# Changing an Antibody Fv Against an Excisionase-Family DNA Binding Domain

Our target is a DNA binding domain protein of the excisionase family, from *Caldicellulosiruptor acetigenus*.

Target sequence: MEIINLQKQREKIKRATYNIEEIAKLLGVSYKLASKLVHSKGFPKIQIGRRILVPKDLFWDWLKTNPEIKI

Starting antibody Fv, VH and VL: VH: EVQLVQSGAEVKKPGESLKISCKGSGYDFSKYEYGWVRQMPGKGLEWMGFIRPRSDEINYAPSFQGQVTISADKSISTAYLQWSSLKASDTAMYYCARGYSDSSDDFTYSWGQGTLVTVSS VL: DIQMTQSPSSLSASVGDRVTITCRASQSISNILAWYQQKPGKAPKLLIYAASTLQSGVPSRFSGSGSGTDFTLTISSLQPEDFATYYCQQRFNLPDTFGQGTKVEIK

The predicted pose of the binder on its target:
Amino acid sequence: MEIINLQKQREKIKRATYNIEEIAKLLGVSYKLASKLVHSKGFPKIQIGRRILVPKDLFWDWLKTNPEIKI
Amino acid sequence: EVQLVQSGAEVKKPGESLKISCKGSGYDFSKYEYGWVRQMPGKGLEWMGFIRPRSDEINYAPSFQGQVTISADKSISTAYLQWSSLKASDTAMYYCARGYSDSSDDFTYSWGQGTLVTVSS
Amino acid sequence: DIQMTQSPSSLSASVGDRVTITCRASQSISNILAWYQQKPGKAPKLLIYAASTLQSGVPSRFSGSGSGTDFTLTISSLQPEDFATYYCQQRFNLPDTFGQGTKVEIK
């Protein structure tokens, strides 16, 4: 039961978030640059253990307010 | 076929430097993370840290921070572990290990054959 | 740091026995737990990942269970080739950590 619930929650979070590779593709930048951006202070992210996930809605809102991306 | 081939056994004296290697083949080297694991004689497995060559991210276990250097050279698909000044207590088997760097994959599925490092006076 | 505690540290068993090894995390690691088998002089071999998923090519007598903090590796009928040391590993949070190992010896 608990294992099934945790797996369902992990899949739900995956559908609602981007990973670093997806951010790189969306921004048209290298994976290395996207990783630097995602790890920067103020970038919208959720950290679960060692994993970093980027909420989709927060990412697009962030883009609207950050026309010059500084890393 | 996925392979991690480590450099050969080393016999060194205290104070000497050493750099051991782990060459990946049969896959896209830079898509993964490469961890180093120490096993002292008769002891268990100790995670030392990893490198993600794709992002140049490096993380060390606290007890190994400042004690070793982890690096990689993507152009030759090789990860490295290095000491500037070996101690007798560095005598151990050292494994490199490949894991996924994607957050959805949370295990180490490929291991090198190990490099035995012996440090004695 | 997440401490992984295995028990027992060693056990003696006969071929055909059911063997159970436990691993306890000092805090929840969800199901981010792997089991490895290591024979003397050899690199560890992945048996189980995501707590209960059997790696391809691993015999079905191996199984894993648990989530959160308490995990179990079971060998339903011990075979001669199963005498080895077994390790759990969490990769939920850095630093990744191993249990101290369980040595399974022939009686």
């Amino acid at each position: 039961m608990e294992i099934i619930n945790l797996q369902k929650q992990r899949e739900k979070i995956k559908r609602a978030t981007y990973n670093i590779e997806e951010i790189a593709k969306l921004l048209g930048v290298s994976y290395k640059l996207a990783s630097k951006l995602v790890h920067s202070k103020g970038f919208p992210k959720i950290q679960i253990g060692r994993r970093i996930l980027v909420p989709k809605d927060l990412f697009w809102d962030w883009l609207k307010t950050n026309p010059e991306i500084k890393i | 076929e996925v392979q991690l081939v480590q450099s050969g056994a080393e016999v060194k004296k205290p104070g000497e430097s050493l750099k051991i290697s782990c060459k990946g083949s049969g896959y896209d080297f830079s898509k993964y993370e490469y961890g180093w694991v120490r096993q002292m004689p008769g002891k268990g497995l100790e995670w030392m840290g990893f490198i993600r060559p794709r992002s140049d991210e490096i993380n060390y276990a606290p007890s190994f921070q400042g004690q070793v250097t982890i690096s990689a050279d993507k152009s030759i698909s090789t990860a490295y572990l290095q000491w500037s000044s070996l101690k007798a207590s560095d005598t151990a088997m050292y494994y490199c290990a490949r894991g996924y760097s994607d957050s959805s994959d949370d295990f180490t599925y490929s291991w090198g054959q190990g490099t035995l490092v012996t440090v004695s006076s | 740091d997440i401490q992984m505690t295995q028990s027992p540290s060693s056990l003696s068993a006969s071929v055909g026995d059911r063997v159970t090894i436990t691993c306890r995390a000092s805090q929840s690691i969800s199901n981010i737990l792997a089991w490895y088998q290591q024979k003397p002089g050899k690199a560890p071999k992945l048996l189980i990942y995501a707590a209960s998923t059997l790696q391809s090519g691993v015999p079905s007598r191996f199984s894993g269970s648990g989530s959160g903090t308490d995990f179990t590796l079971t060998i339903s009928s011990l075979q001669p080739e199963d005498f080895a040391t077994y390790y759990c590993q969490q990769r939920f949070n850095l630093p990744d950590t191993f249990g101290q190992g369980t040595k399974v010896e022939i009686k």

Everything here, structures and outcomes alike, is computed by a structure prediction model, and no experiment has tested it. Residues are numbered sequentially along each chain.

## VH R52D and VH E57Y

Here VH R52D with VH E57Y is predicted to lower binding relative to the working design, which stays as it was. Both residues sit in CDR-H2. VH Arg52 lies near the target's Arg50, two positive charges close together, and VH Glu57 only grazes the target's His39. On paper, an aspartate should suit Arg50 better. But the model doesn't settle on a placement for this variant, so we can't say what the new side chains do, or which change hurts.

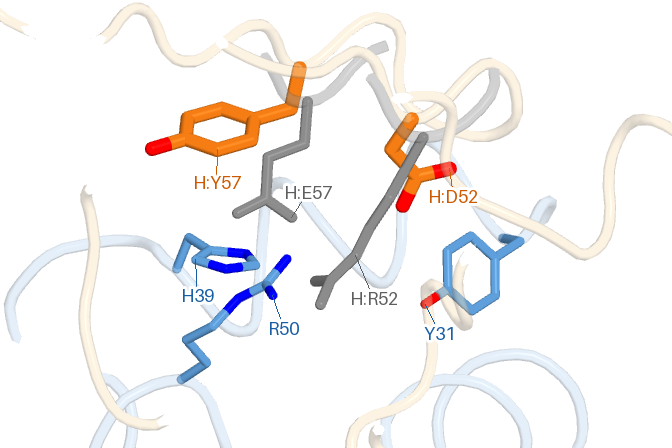
Close-up of VH R52D and E57Y, with old side chains gray, new ones orange, and the target's Tyr31, His39 and Arg50 blue. These views use one predicted model apiece and draw its polar contacts as dashes; the text goes by what most predictions agree on, which may be fewer bonds.

## VH R54Q and VL F92Y

The R54Q and F92Y variant is predicted to show weaker binding than the working design, which we keep. In CDR-H2, VH Arg54 forms a salt bridge with the target's Glu21 and lies against its Tyr31. In CDR-L3, VL Phe92 rests on the target's Ile48 and Gly49, and its backbone hydrogen-bonds to the backbone of Arg50. Glutamine carries no charge, so losing the salt bridge is a plausible cause. The new pose is too uncertain to confirm that, and the tyrosine could share the blame.

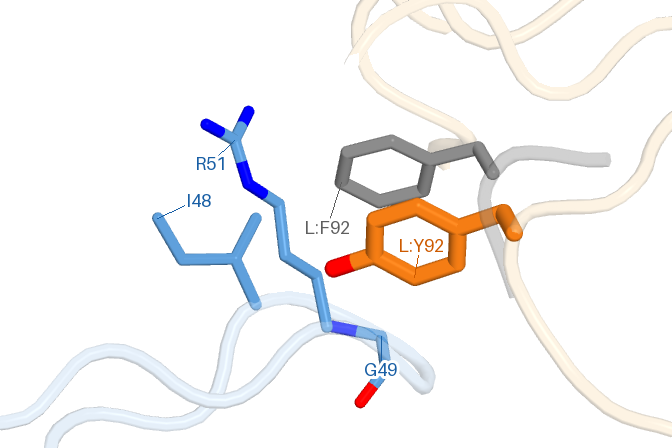
Close-up of VL F92Y, with the target's Ile48, Gly49 and Arg51.

## VH D106N and VL S30N

Predicted affinity for the D106N and S30N variant stays about the same, and the working design is unchanged. VH Asp106, in CDR-H3, makes only slight contact with the target's Arg51. VL Ser30, in CDR-L1, just reaches Leu6 and Arg10. After the changes, neither asparagine holds a steady contact with the target. The likely reading is simple: little was there to lose, and nothing was gained.

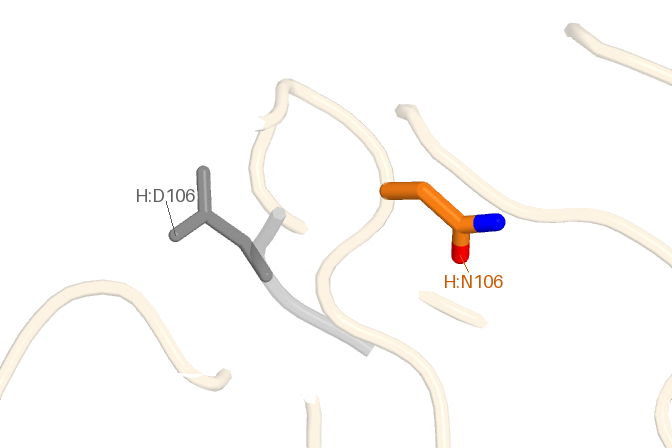
Close-up of VH D106N, with the old binder laid onto the new pose; no target residue is close enough to be drawn.

## VL F92G and VL D96E

VL F92G with VL D96E is expected to render the binder less potent at binding the target than the working design, so neither change is kept. Both sit in CDR-L3. Glycine removes the whole aromatic ring that rests on the target's Ile48 and Gly49. Glutamate keeps the negative charge that Asp96 offers to Arg50, on a longer side chain. Losing the ring looks like the bigger sacrifice, but that is an inference: the modelled pose is unreliable, and the two changes came together.

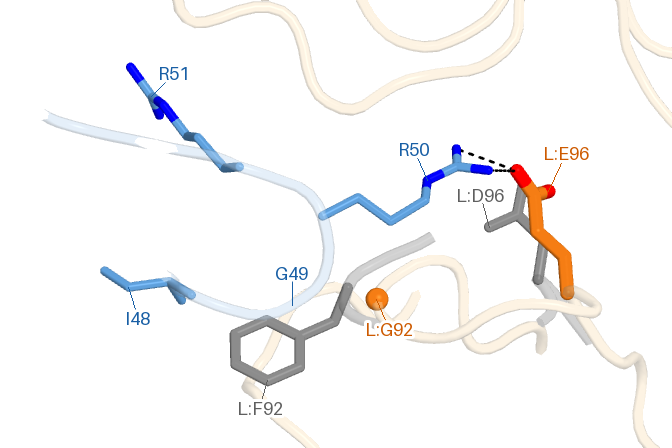
Close-up of VL F92G and D96E, with the target's Ile48, Gly49, Arg50 and Arg51.

## VH R54K and VL I32G

Here VH R54K with VL I32G is predicted to lower binding, and the working design stands. Lysine keeps the positive charge that VH Arg54 presents to the target's Glu21, so charge alone may not be enough at this position. Then again, the partner change strips the side chain from VL Ile32 in CDR-L1, which had light contact with the target's Arg10 and Arg51. Without a dependable pose, we can't separate the two.

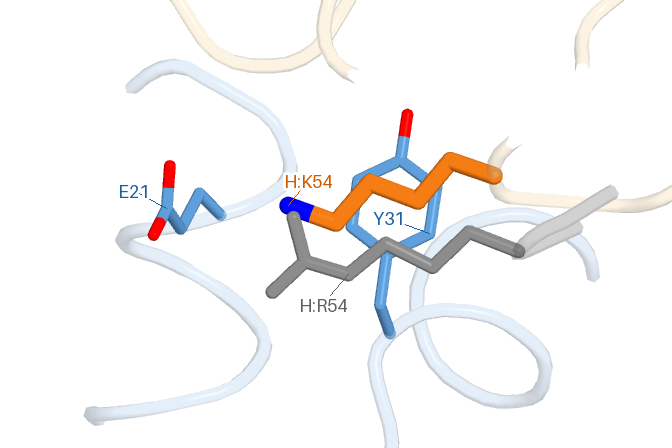
Close-up of VH R54K, with the target's Glu21 and Tyr31.

## VH S103W and VL L94W

The S103W and L94W variant is predicted to show weaker binding than the working design, which carries on unchanged. VH Ser103, in CDR-H3, only skims the target's Arg51. VL Leu94, in CDR-L3, lies against Arg50. Two large aromatic side chains arrive at once, and one or both may be too bulky for the space. The model gives no trustworthy placement, so that remains a guess.

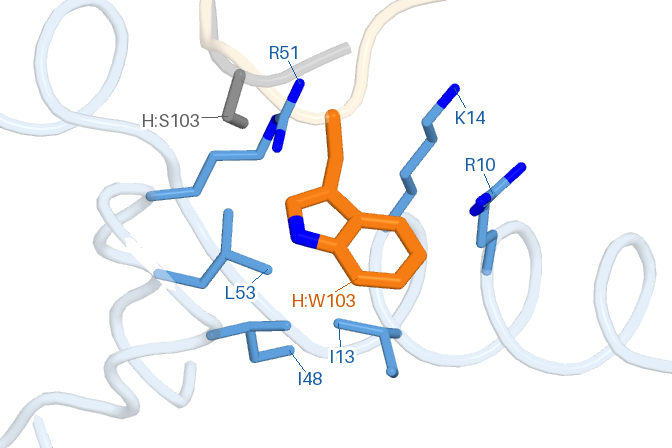
Close-up of VH S103W, with the target's Arg10, Ile13, Lys14, Ile48, Arg51 and Leu53.

## VH R54V and VL D96G

Predicted affinity for the R54V and D96G variant goes down, and we stay with the working design. Each change removes a charged partner: VH Arg54 pairs with the target's Glu21, and VL Asp96 pairs with its Arg50. Neither valine nor glycine can form a salt bridge, which fits the drop. How the loss divides between them is not something this variant tells us, since its pose is unsettled.

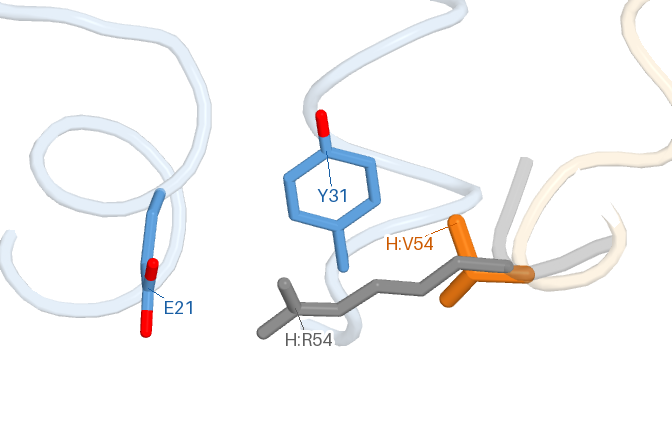
Close-up of VH R54V, with the variant laid onto the earlier design's pose and the target's Glu21 and Tyr31 drawn.

## VH R52Y and VL D96Q

VH R52Y with VL D96Q is expected to render the binder less potent at binding the target than the working design, so both are dropped. The tyrosine takes away a positive charge that sits near the target's Arg50, which sounds helpful. The glutamine, though, gives up the negative charge that forms a salt bridge with that same arginine. The second effect may outweigh the first, but no clear pose backs this up.

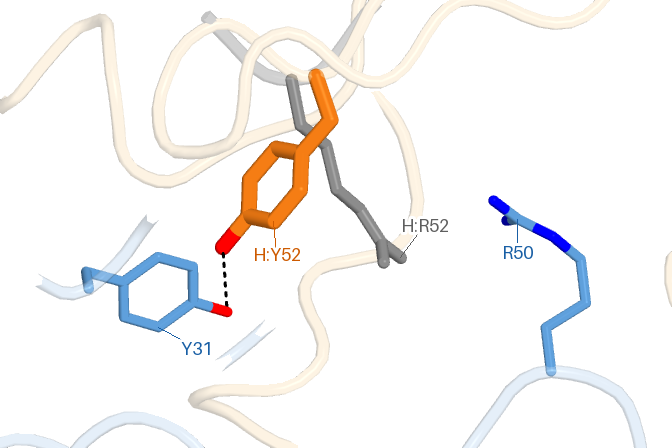
Close-up of VH R52Y, with the target's Tyr31 and Arg50.

## VH R54L and VL I32M

Here VH R54L with VL I32M is predicted to lower binding, and the working design remains. Leucine is greasy and uncharged, so it cannot answer the target's Glu21 as VH Arg54 does. VL I32M swaps one hydrophobic side chain for another at a spot with only light contact, which makes it the milder change on chemistry alone. The model's uncertainty about the pose leaves the cause open.

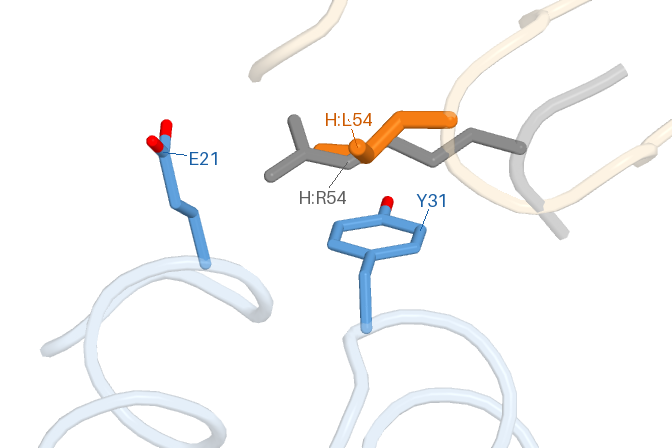
Close-up of VH R54L, with the target's Glu21 and Tyr31.

## VH S103F and VL I32F

The S103F and I32F variant is predicted to show stronger binding than the working design, and both changes are carried forward. VH Ser103 had almost no contact. Phe103 now lies against the target's Arg10, Ile13, Ile48 and Leu53, while its backbone hydrogen-bonds to Arg10. VL Phe32 rests on Arg10 and Arg51, and the neighboring VH Ser104 now meets Lys14. The added aromatic surface likely helps, though we can't credit either phenylalanine alone.

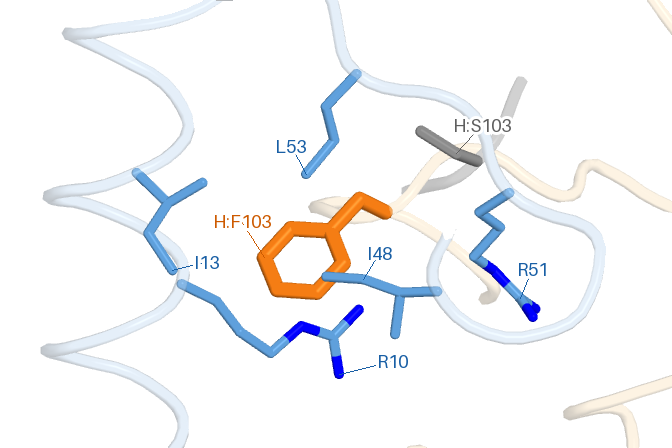
Close-up of VH S103F, with the target's Arg10, Ile13, Ile48, Arg51 and Leu53.

## VH F50W and VL S30W

Predicted affinity for the F50W and S30W variant goes up, so both changes join the working design. VH position 50, in CDR-H2, has only marginal contact with the target's Arg50 before and after. VL position 30 changes far more: a serine just reaching Leu6 becomes a tryptophan covering Leu6, Arg10, Ile13 and Ile48. VL Asn31 also gains a hydrogen bond to Gln7, and VH Arg52 no longer sits close to Arg50. The contacts point toward Trp30, but no variant isolates it.

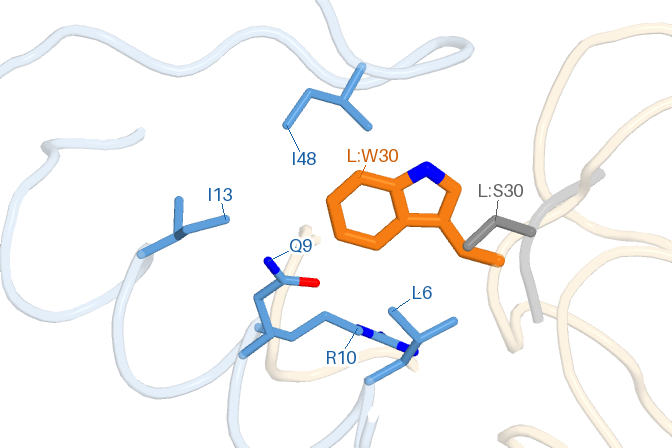
Close-up of VL S30W, with the target's Leu6, Gln9, Arg10, Ile13 and Ile48.

## VL N93H and VL D96Y

VL N93H with VL D96Y is expected to render the binder far less potent at binding the target than the working design, which is kept. Both changes are in CDR-L3. VL Asn93 lies against the target's Gly49, and VL Asp96 holds a salt bridge with Arg50. Tyrosine cannot supply that negative charge, and histidine is bulkier than asparagine. Either could matter; the pose is too poorly defined to choose.

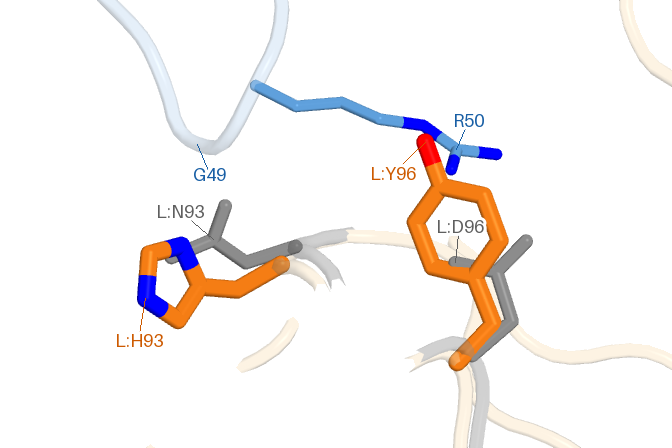
Close-up of VL N93H and D96Y, with the variant laid onto the earlier design's pose and the target's Gly49 and Arg50 drawn.

## VH S55V and VH S101D

Here VH S55V with VH S101D is predicted to raise binding, and both changes go into the working design. In CDR-H2, position 55 touches the target's Tyr31 as serine and still does as valine. In CDR-H3, Ser101 hydrogen-bonds to Arg50, and its backbone does so to Arg51; Asp101 forms salt bridges with both. A negative charge facing two arginines is a sensible explanation. There is a price: VH Arg54 loses its contact with Tyr31, and VH Asp102 its backbone hydrogen bond to Arg51.

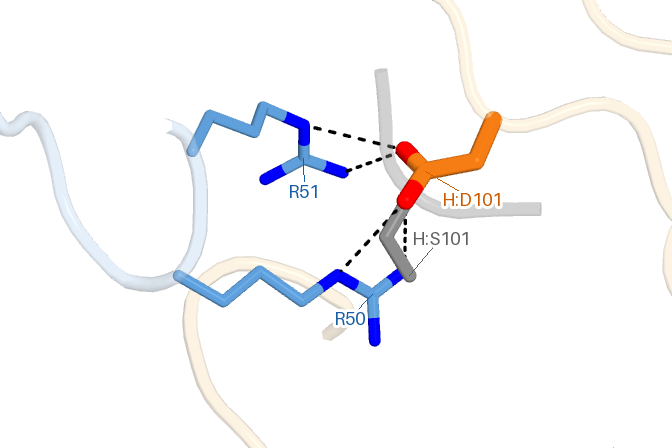
Close-up of VH S101D, with the target's Arg50 and Arg51.

## VL F32M and VL D96Y

The F32M and D96Y variant is predicted to show binding about on par with the working design, which doesn't change. VL Met32 keeps contact with the target's Arg10 but loses Arg51. VL Tyr96 trades a salt bridge with Arg50 for a hydrogen bond and direct contact with it. VH Trp50 also comes to rest on Arg50. Losses and gains may roughly cancel. D96Y is tolerated in this pairing, which casts some suspicion on N93H in the earlier one, although the background has changed since.

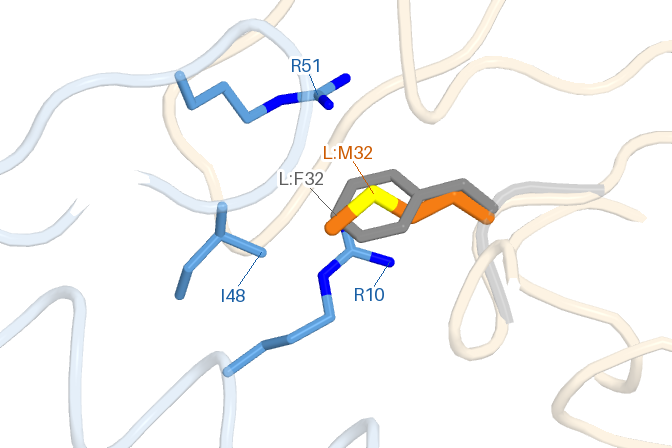
Close-up of VL F32M, with the target's Arg10, Ile48 and Arg51.

## VH S104G and VL L94P

Predicted affinity for the S104G and L94P variant goes down by a large margin, and the working design holds. VH Ser104, in CDR-H3, touches the target's Glu11 and Lys14, and its backbone hydrogen-bonds to Gln7. Glycine keeps only a trace of contact with Lys14. VL Pro94 still lies against Arg50, as the leucine did. VH Glu33 even gains a salt bridge with Arg50, evidently without making up the difference. The lost Ser104 contacts may explain part of the fall.

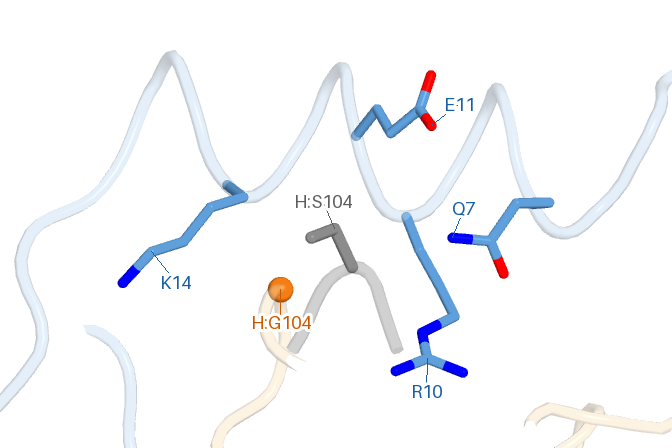
Close-up of VH S104G, with the target's Gln7, Arg10, Glu11 and Lys14.

## VH F103R and VL F92D

VH F103R with VL F92D is expected to render the binder far less potent at binding the target than the working design, so both are rejected. VH Phe103 touches the target's Arg10, Ile13, Lys14, Ile48, Arg51 and Leu53. An arginine there brings positive charge toward three positive residues, and likely repulsion. The aspartate gives up VL Phe92's aromatic contact with Ile48 and Gly49. Two aromatic anchors go at once, and the model finds no firm pose.

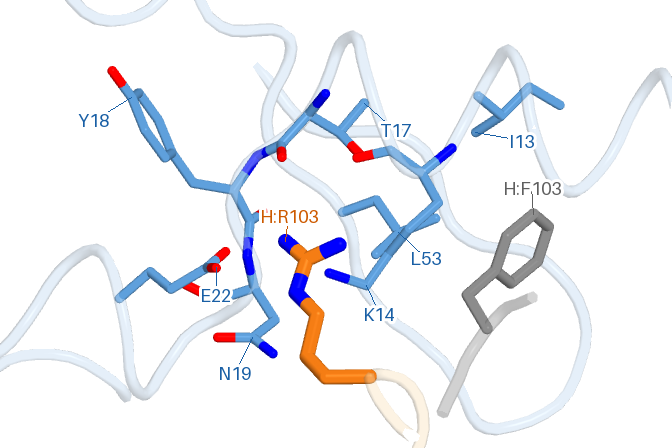
Close-up of VH F103R, with the variant laid onto the earlier design's pose and the target's Ile13, Lys14, Thr17, Tyr18, Asn19, Glu22 and Leu53 drawn.

## VH S104D and VL L94T

Here VH S104D with VL L94T is predicted to lower binding, and we keep the working design. VH Asp104 stays against the target's Lys14 but loses Glu11 and the backbone hydrogen bond to Gln7. Its negative charge is probably unwelcome near Glu11. VL Thr94 exchanges leucine's contact with Arg50 for a hydrogen bond. The two effects can't be separated.

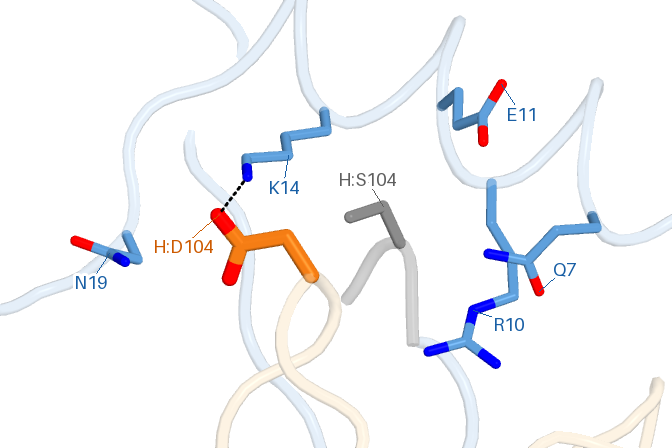
Close-up of VH S104D, with the target's Gln7, Arg10, Glu11, Lys14 and Asn19.

## VL F32E and VL R91G

The F32E and R91G variant is predicted to show far weaker binding than the working design, which is retained. VL Glu32 forms salt bridges with the target's Arg10 and Arg51, yet the aromatic contact is gone. VL Gly91 loses the backbone hydrogen bond to Arg51 that Arg91 made. On VH, Asp101 loses its salt bridge with Arg51, Asp102 loses its salt bridge with Lys14, and Phe103 loses its backbone hydrogen bond to Arg10. New charge pairs apparently don't repay that wider disruption.

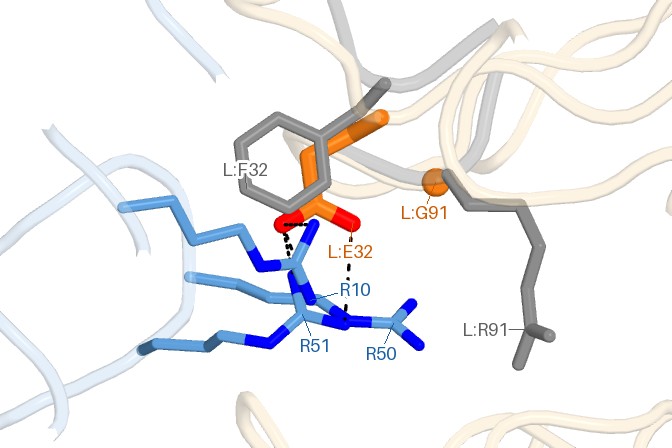
Close-up of VL F32E and R91G, with the target's Arg10, Arg50 and Arg51.

## The best design

The overall best is the working design with VH F50W, S55V, S101D and S103F, and VL S30W and I32F. It is predicted to bind far better than the start, with moderate confidence in its interface.

Final antibody Fv, VH and VL: VH: EVQLVQSGAEVKKPGESLKISCKGSGYDFSKYEYGWVRQMPGKGLEWMGWIRPRVDEINYAPSFQGQVTISADKSISTAYLQWSSLKASDTAMYYCARGYDDFSDDFTYSWGQGTLVTVSS VL: DIQMTQSPSSLSASVGDRVTITCRASQSIWNFLAWYQQKPGKAPKLLIYAASTLQSGVPSRFSGSGSGTDFTLTISSLQPEDFATYYCQQRFNLPDTFGQGTKVEIK

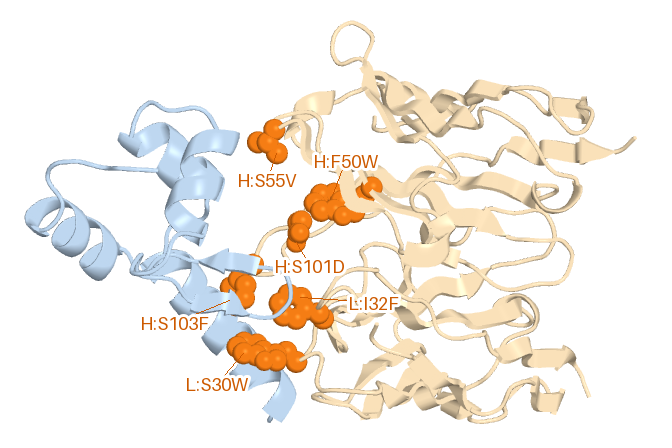
The whole final complex, with the target pale blue, the binder pale orange, and side chains that differ from the start shown as orange spheres.

## What this target wants from a binder

The predictions favor aromatic side chains over the patch formed by the target's Leu6, Arg10, Ile13, Ile48 and Leu53. VH 103 does well as phenylalanine; tryptophan and arginine there both appeared in losing pairs. VL 30 favors tryptophan, while asparagine added nothing. At VL 32, phenylalanine serves well and methionine can come close, but glutamate came with a large predicted loss. VL Phe92 looks worth keeping, since tyrosine, glycine and aspartate all coincided with lower predicted affinity.

Around Arg50 and Arg51, negative charge is favored at VH 101. VL Asp96 is a good default, not a strict rule, because tyrosine held level once. Opposite Glu21, the predictions favor keeping VH Arg54: glutamine, lysine, valine and leucine all fell short, each alongside another change. They favor keeping VH Ser104 too, since neither glycine nor aspartate preserved its contacts.

Avoid adding positive charge near Arg10, Lys14 and Arg51, and don't assume a new salt bridge repays a lost aromatic contact. Because the changes came in pairs, treat each of these preferences as a lead to test one change at a time.